Two chains are in play in these notes, and residues are numbered sequentially along each chain as shown.

Target, a bacterial peptidyl-prolyl cis-trans isomerase: MKRIFSRRLALLLVAGIFSIAGCSDQPLIGGGGGETDTASGLVKTDILLGEGGVAAARRKVTVHYTGWLYDENAPENKGKKFDSSRDSGKPYSFQLGAGQVIKGWDVGVSGMKEGGRRTLTIPPGLGYGARGYSNMIPANATLIFDVEMLGVD

Starting binder, a nanobody: QVQLVESVGGLVQPGDSLRLSCAASGPTFSKLFFAWFRQVPGKEREFVSHIAPDGFTDYADSVEGRFTISRDSAKRTVYLQMNTLAPEDTAAYYCAARTRFGLNIWDSSRYDSWGQGTLVTVSS

Structure prediction before any mutation:
Amino acid sequence: MKRIFSRRLALLLVAGIFSIAGCSDQPLIGGGGGETDTASGLVKTDILLGEGGVAAARRKVTVHYTGWLYDENAPENKGKKFDSSRDSGKPYSFQLGAGQVIKGWDVGVSGMKEGGRRTLTIPPGLGYGARGYSNMIPANATLIFDVEMLGVD
Amino acid sequence: QVQLVESVGGLVQPGDSLRLSCAASGPTFSKLFFAWFRQVPGKEREFVSHIAPDGFTDYADSVEGRFTISRDSAKRTVYLQMNTLAPEDTAAYYCAARTRFGLNIWDSSRYDSWGQGTLVTVSS
Repeated sequence: MKRIFSRRLALLLVAGIFSIAGCSDQPLIGGGGGETDTASGLVKTDILLGEGGVAAARRKVTVHYTGWLYDENAPENKGKKFDSSRDSGKPYSFQLGAGQVIKGWDVGVSGMKEGGRRTLTIPPGLGYGARGYSNMIPANATLIFDVEMLGVD
Repeated sequence: QVQLVESVGGLVQPGDSLRLSCAASGPTFSKLFFAWFRQVPGKEREFVSHIAPDGFTDYADSVEGRFTISRDSAKRTVYLQMNTLAPEDTAAYYCAARTRFGLNIWDSSRYDSWGQGTLVTVSS
């Protein structure tokens, strides 16, 4: 179930309690602005809305992604790349909402449709926190991801 | 190619301690990311612990505080110290390695090299 992240995020702050603006502006005519969860600081920016199945908790999703450290001075705020499924060419599959990925993904990938592309800006509290990860992710790092939804089962 | 060989496991009593070791051969030990996974027959392989090249560690909630992962570059060996063992810890334990950091260090499909596994039985 939720292994490591359950412990780090034992604070059961259900987004529904603090999220008044809701997680979705209408299916918009283009993903101009980002959707921000003010309580957490997660920003979701749809680059392309998908048309197929909807990513929801307990469903298996398959994605391509690239992750960068956030850098306000870099183009599109995309600093140093630290991971990508595209480097191997092999898409990544996981069960959404199961804690198999960082919390910002479980929250931020939810609602994507097959064929969609979304950029996630993930604050440290939904990423690797004050510890960071090794010399790869600094303490208190904000992360930015491009996610392409390839499949929802 | 990295080759991984786990130590012999064992049969222990509840509350006992056991230390597993995983000898790694092949390419540069100091650059490898290691993890321990475990599997109960009929269930999915379960993440137990992870250690990065620089010593950063992470643990499954079910073992945190009881298990400790460590690495010894001089001996090219990774260890899993398992304290306060309970019947629920009975499983085949697998050492795993990968060469690159990745988003999901807890997913067994992201590890390239595997030991053959070693059985740990905690009597009930």

Enzymes of this family speed up the cis-trans isomerization of peptide bonds that precede proline. On this target, the site combines an aromatic and aliphatic patch (Tyr65, Phe82, Tyr92, Val101, Ile102, Trp105, Tyr128, Phe145) with two acids, Asp83 and Asp87. Beside it runs the stretch from Arg131 to Ile137, which offers Tyr133, Ser134 and Asn135, and the N-terminal segment adds Ile4 and Arg7. The starting nanobody is modelled to cover the patch mostly with its third loop, CDR3 (around residues 100 to 110), while CDR2 (around 50 to 58) faces the 131 to 135 stretch.

Structures and outcomes here are all computed: a structure prediction model supplies the complexes, and each effect comes from comparing its interface scores, not from a measurement. In every round, a mutation is made on the running best and judged against it.

The first round is I105P, in CDR3. Predicted binding of the target by this binder improves after I105P. The old Ile105 rests against the target's Tyr133, and so does the new Pro105, so the direct contact hardly explains the gain. The modelled pose shifts as a whole, and neighboring contacts are traded: Phe101 picks up Asp83 and Tyr128 but loses Ile137. Proline's rigidity may help to hold the loop in shape, though that is an inference. Pro105 joins the running best.

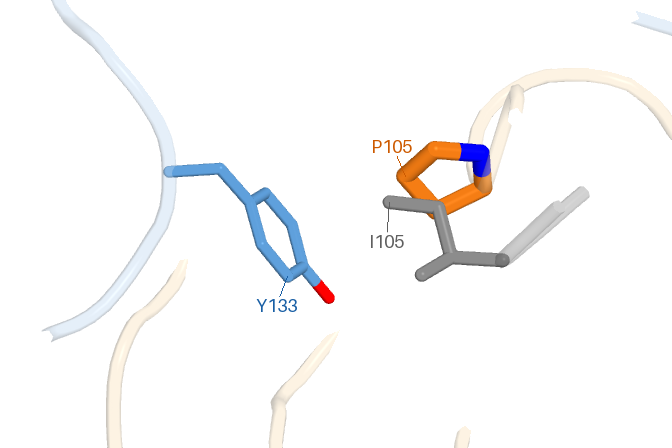
Close-up of I105P, with the old side chain in gray, the new one in orange and the target's Tyr133 in blue. In every panel, a dashed line is a polar contact in that particular model; only those that persist from model to model count as bonds in the text.

Next door in CDR3 comes N104L. For variant N104L, the predicted affinity shows a loss. In the running best, the side chain of Asn104 hydrogen-bonds to the backbone of the target's Gly99 and lies against Gln100 and Val101. The model cannot place Leu104 with any confidence. Leucine has no polar group to offer that backbone, which probably accounts for at least part of the drop. Asn104 stays.

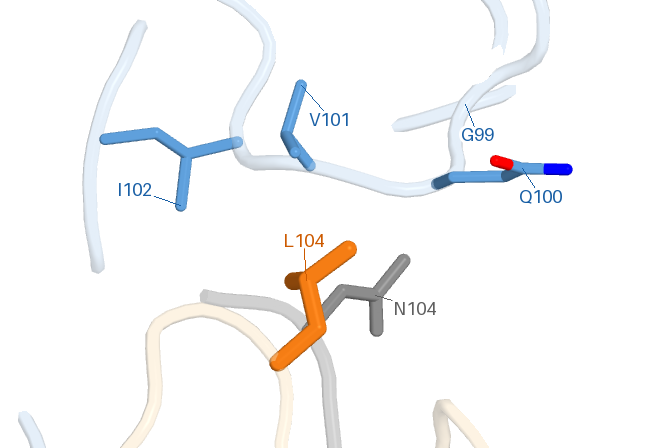
Close-up of N104L beside the target's Gly99, Gln100, Val101 and Ile102.

We move to CDR2 for F56T. The mutation F56T is predicted to be unfavorable for binding. Phe56 spreads over the target's Arg131, Tyr133 and Ser134, and no reliable position emerges for Thr56. Threonine is much smaller and has no ring, so it likely gives up most of that contact surface. The running best keeps Phe56.

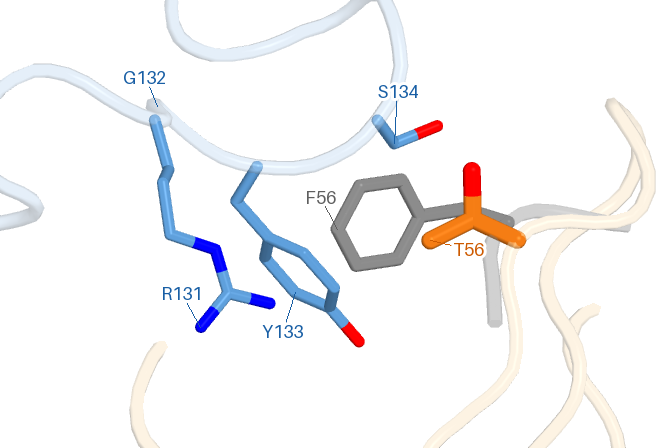
Close-up of F56T beside the target's Arg131, Gly132, Tyr133 and Ser134.

R110Y is at the far end of CDR3. When you put R110Y into the binder, the predicted affinity for the target holds. At this stage Arg110 hydrogen-bonds to the target's Tyr92 and to the backbone of Ser93, and also lies against Tyr92. Tyr110 keeps no lasting contact with the target. The contacts alone would suggest a penalty, so they do not explain the tie. Without a gain, R110Y is not carried forward.

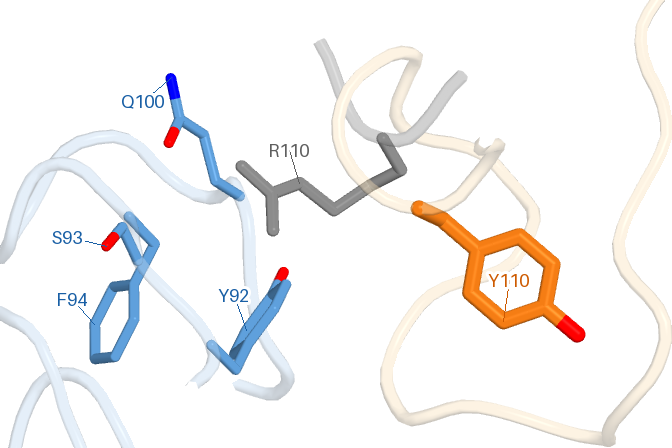
Close-up of R110Y beside the target's Tyr92, Ser93, Phe94 and Gln100.

Back in CDR2, the mutation is D54R. Given D54R, the model would expect binding that is strongly diminished. Asp54 hydrogen-bonds to the target's Ser134 and to the backbone of Asn135. Arg54 is longer and carries the opposite charge, and the model finds no dependable place for it. A compact acid seems to suit this polar corner, and a bulky positive side chain apparently cannot stand in for it. Asp54 remains.

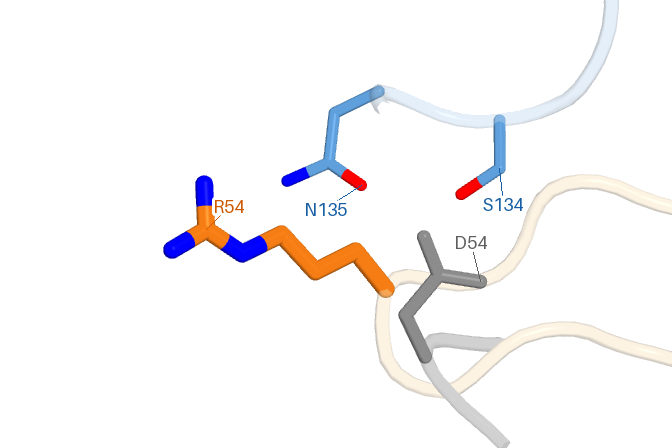
Close-up of D54R beside the target's Ser134 and Asn135.

Phe101, in CDR3, is the subject of two consecutive rounds. In the first, predicted binding of the target by this binder deteriorates after F101K. Phe101 touches Phe82, Asp83, Tyr128, Tyr133 and Met136 of the target, a mostly aromatic and nonpolar set. Lys101 has no trustworthy position in the model. A charged, flexible chain is probably a poor replacement for a ring in such surroundings, even with Asp83 close by. Phe101 is kept.

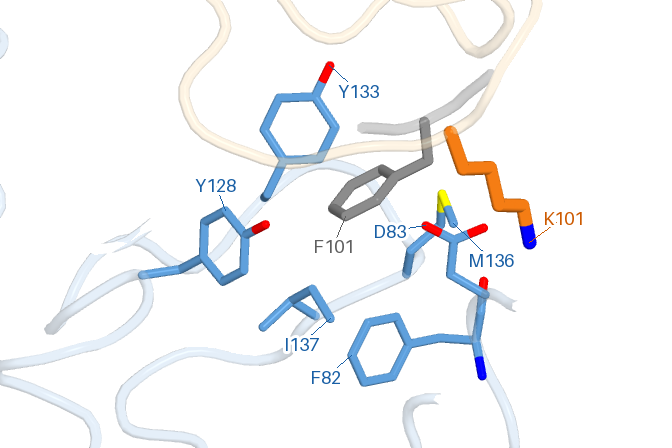
Close-up of F101K, with the variant laid onto the earlier design's pose, beside the target's Phe82, Asp83, Tyr128, Tyr133, Met136 and Ile137.

The second mutation at this position is F101T. For variant F101T, the predicted affinity shows a large loss. The contacts at stake are the same five, and Thr101 is not placed confidently either. Threonine carries no charge, so charge cannot be the whole story at this position; the loss of the large aromatic side chain is common to both variants. Phe101 stays in the running best.

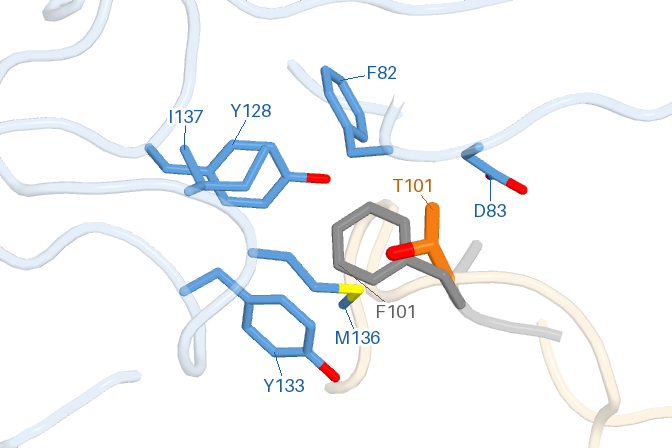
Close-up of F101T beside the target's Phe82, Asp83, Tyr128, Tyr133, Met136 and Ile137.

L103F comes next, still in CDR3. The mutation L103F is predicted to be favorable for binding. Leu103 lies against the target's Tyr92, Val101, Trp105 and Phe145, and its backbone hydrogen-bonds to Tyr128. Phe103 gives up Val101 but adds Tyr65, Phe82 and Ile102, and its backbone now bonds to Asp83 as well as Tyr128. A larger, aromatic side chain plausibly covers more of this aromatic patch. Elsewhere, the binder's Arg100 forms a salt bridge with the target's Asp87, which may contribute. Phe103 is carried forward alongside Pro105.

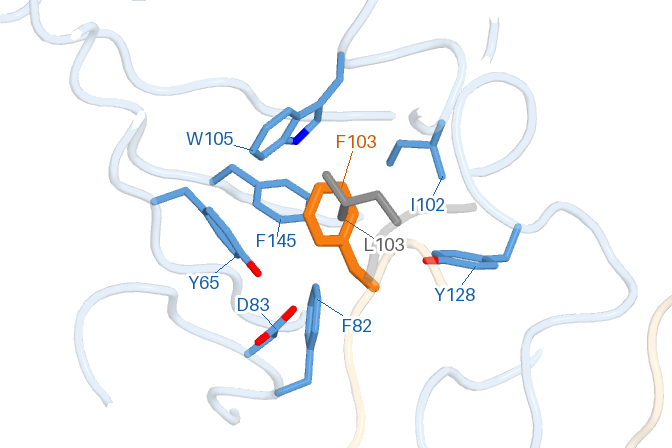
Close-up of L103F beside the target's Tyr65, Phe82, Asp83, Ile102, Trp105, Tyr128 and Phe145.

One residue earlier in the loop is G102T. When you put G102T into the binder, the predicted affinity for the target rises sharply. Gly102 has no side chain and makes only marginal contact with the target's Asp83; Thr102 hydrogen-bonds to that acid. The new polar group is a likely part of the gain. Other contacts change too: Phe103 regains Val101, Asn104 bonds to the backbone of Gln100, and Trp106 bonds to the backbone of Gly99. The running best now carries Pro105, Phe103 and Thr102.

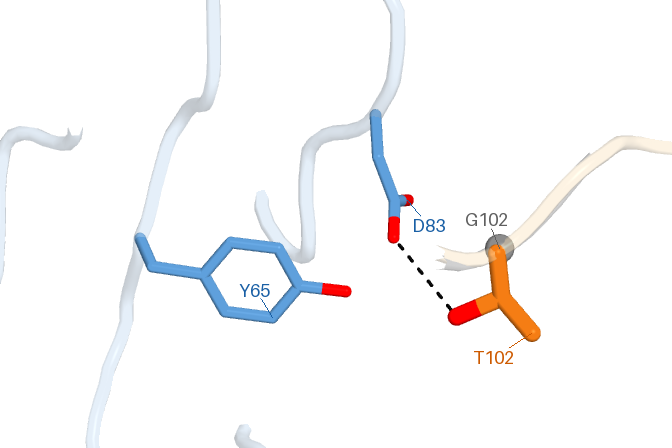
Close-up of G102T beside the target's Tyr65 and Asp83.

F103L restores the original leucine, but now next to Thr102. Given F103L, the model would expect binding that is much diminished. Phe103 reaches Tyr65, Tyr92, Val101, Ile102, Trp105 and Phe145. Leu103 keeps only Ile102, Trp105 and Phe145, although its backbone bonds to Asp83 and Tyr128 survive. The smaller side chain seems to leave part of the patch uncovered. Phe103 is retained.

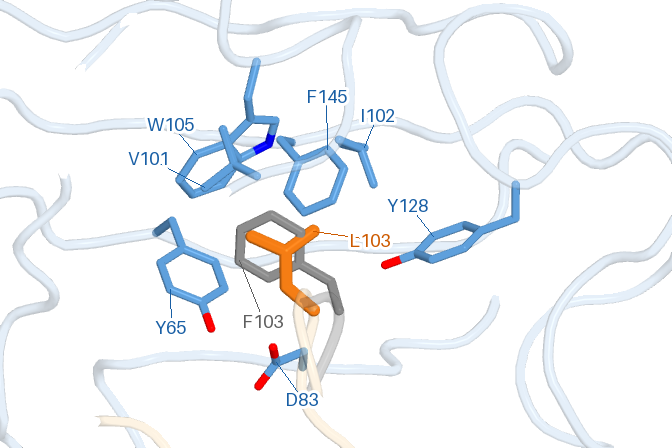
Close-up of F103L beside the target's Tyr65, Asp83, Val101, Ile102, Trp105, Tyr128 and Phe145.

The next mutation, W106D, is also in CDR3. Predicted binding of the target by this binder deteriorates after W106D. Trp106 lies over the target's Ile4, Gln100, Val101 and Ile102, and its side chain bonds to the backbone of Gly99 and Gln100. Asp106 holds no stable contact with the target, and the neighboring Asp107 loses its hydrogen bond to Gln100. A small acid probably cannot cover the area that the tryptophan does. Trp106 stays.

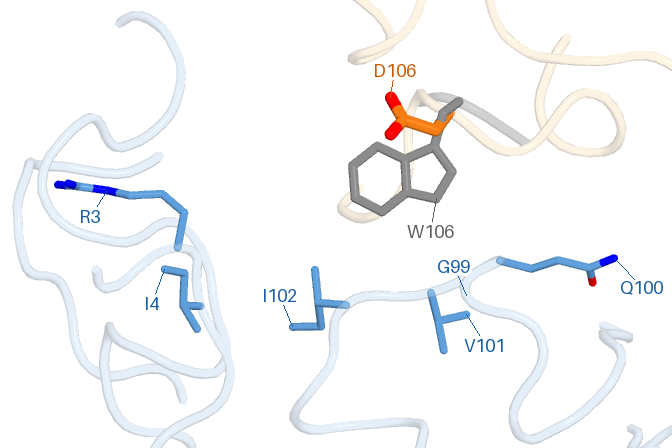
Close-up of W106D beside the target's Arg3, Ile4, Gly99, Gln100, Val101 and Ile102.

F103I tries a branched aliphatic side chain at 103. For variant F103I, the predicted affinity shows a loss. Ile103 still touches Tyr65, Ile102, Trp105 and Phe145 and gains Tyr128, but it drops Tyr92 and Val101, and its own backbone bond to Tyr128 disappears. Like leucine, isoleucine is nonpolar but has no ring, so greasiness alone does not appear to be enough here. Phe103 remains.

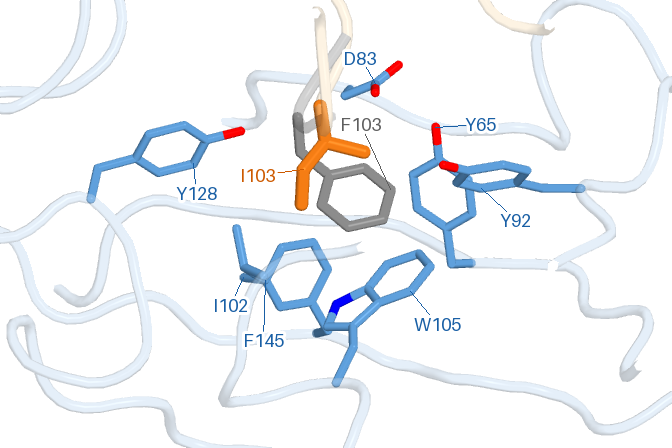
Close-up of F103I beside the target's Tyr65, Asp83, Tyr92, Ile102, Trp105, Tyr128 and Phe145.

S109V sits near the end of CDR3. The mutation S109V is predicted to be neutral for binding. Ser109 only grazes the target's Tyr92 and Ser93, whereas Val109 rests more firmly on Tyr92. Meanwhile, the binder's Asp107 loses its hydrogen bond to Gln100. The gain in nonpolar contact and the lost bond may roughly cancel. The running best keeps Ser109.

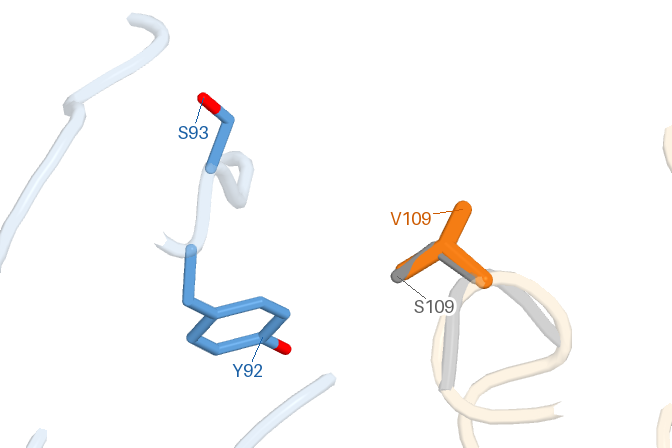
Close-up of S109V beside the target's Tyr92 and Ser93.

F56S returns to CDR2. When you put F56S into the binder, the predicted affinity for the target falls. Phe56 covers Arg131, Tyr133 and Ser134, but Ser56 touches only Ser134. As with threonine, a small polar side chain probably covers too little here. Phe56 stays.

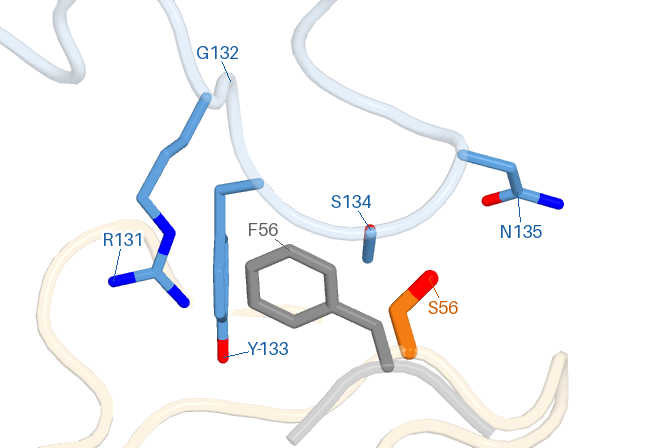
Close-up of F56S beside the target's Arg131, Gly132, Tyr133, Ser134 and Asn135.

With W106F, one aromatic residue replaces another. Given W106F, the model would expect binding that is far weaker. Phe106 abandons all of Trp106's contacts and merely skims the target's Met1, and Asp107 again loses its bond to Gln100. Phenylalanine is smaller and its side chain cannot hydrogen-bond, so an aromatic ring by itself does not seem to suffice. Why this conservative swap ranks so low is not fully clear from the contacts. Trp106 is kept.

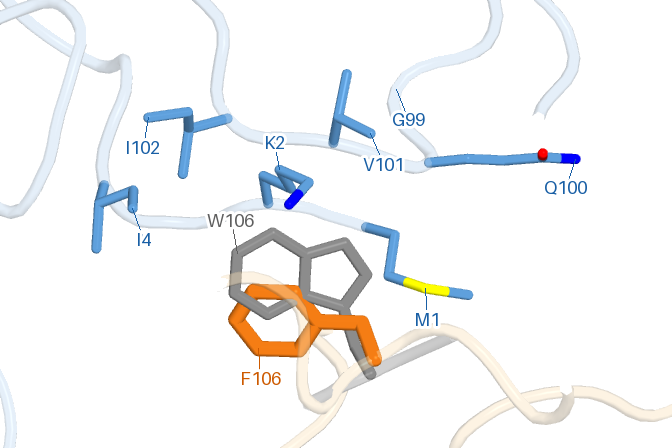
Close-up of W106F beside the target's Met1, Lys2, Ile4, Gly99, Gln100, Val101 and Ile102.

R110K revisits position 110, whose surroundings have changed since the tyrosine round. Predicted binding of the target by this binder remains comparable after R110K. In the current running best, Arg110 hydrogen-bonds to Tyr65, forms a salt bridge with Asp83 and lies against Tyr92. Lys110 reproduces all three contacts. Both side chains are long and positively charged, which fits the tie. Arg110 stays, since nothing is gained.

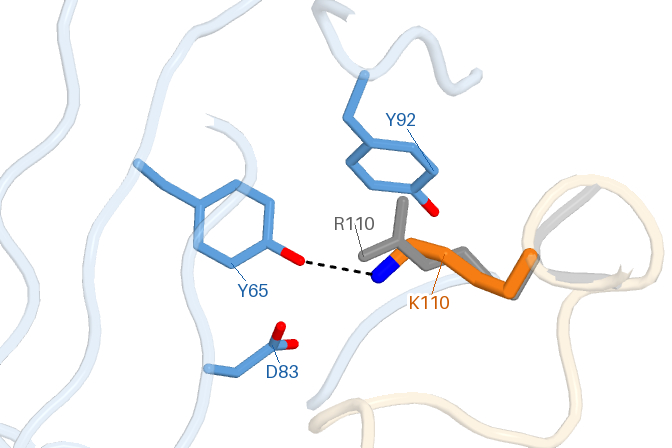
Close-up of R110K beside the target's Tyr65, Asp83 and Tyr92.

R110W then places a large aromatic side chain at the same position. For variant R110W, the predicted affinity shows a large loss. Trp110 rests on Tyr65 and Tyr92 but has no charge with which to pair with Asp83. Bonds from Trp106 to the backbone of Gly99 and from Asp107 to Gln100 vanish as well. The lost salt bridge is a plausible contributor, and the earlier tyrosine tie does not contradict this, because Arg110 was not paired with Asp83 then. Arg110 is retained.

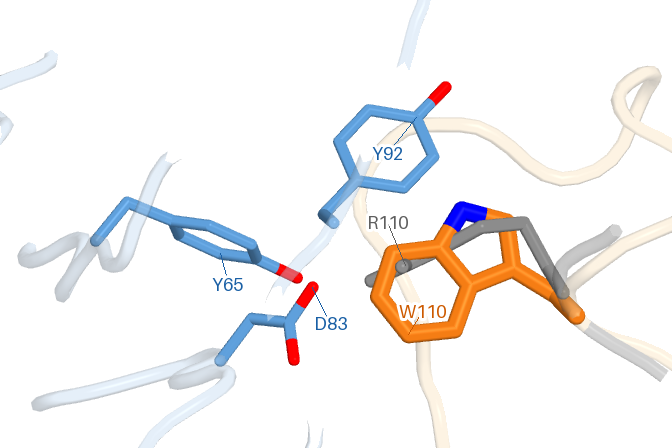
Close-up of R110W beside the target's Tyr65, Asp83 and Tyr92.

The overall best is therefore the design that combines G102T+L103F+I105P, and its predicted binding is far better than that of the starting nanobody.

Best design: QVQLVESVGGLVQPGDSLRLSCAASGPTFSKLFFAWFRQVPGKEREFVSHIAPDGFTDYADSVEGRFTISRDSAKRTVYLQMNTLAPEDTAAYYCAARTRFTFNPWDSSRYDSWGQGTLVTVSS

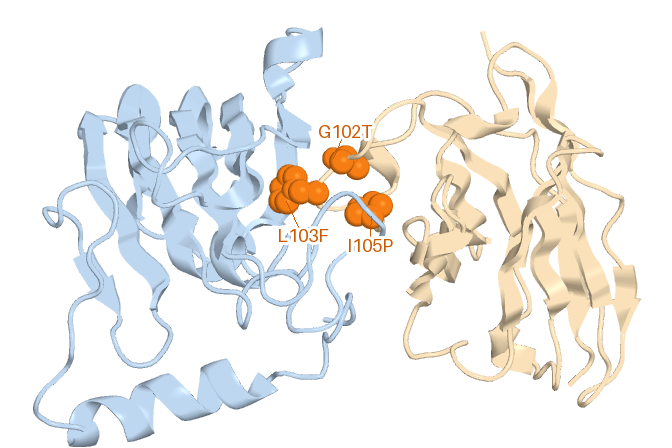
The whole final complex, with the target in pale blue, the binder in pale orange and the side chains that differ from the start as orange spheres.

What, then, does this target want from a binder? The predictions favor a CDR3 that covers the aromatic patch and also satisfies the polar groups around it. At 103, they favor phenylalanine over both leucine and isoleucine. At 101, an aromatic side chain is preferred to lysine or threonine. At 106, tryptophan is hard to replace: neither an acid nor a smaller ring preserves its contacts. Asparagine at 104 supplies polar contacts that leucine cannot.

Around Asp83, the predictions favor threonine over glycine at 102 and, in the final setting, a long positive side chain at 110, where arginine and lysine look interchangeable and tryptophan does not. Proline at 105 is favored over isoleucine, but the reason is less certain because the whole pose moves. Position 109 looks tolerant of a change from serine to valine.

On the CDR2 side, the predictions favor a large aromatic side chain at 56, facing Arg131 and Tyr133, and a compact acid at 54, facing Ser134 and Asn135. What to avoid follows from this: small side chains at 56, 101 or 103, a positive charge at 54, and the loss of positive charge at 110 once it is paired with Asp83. Whether any of these designs truly binds remains a question for experiment.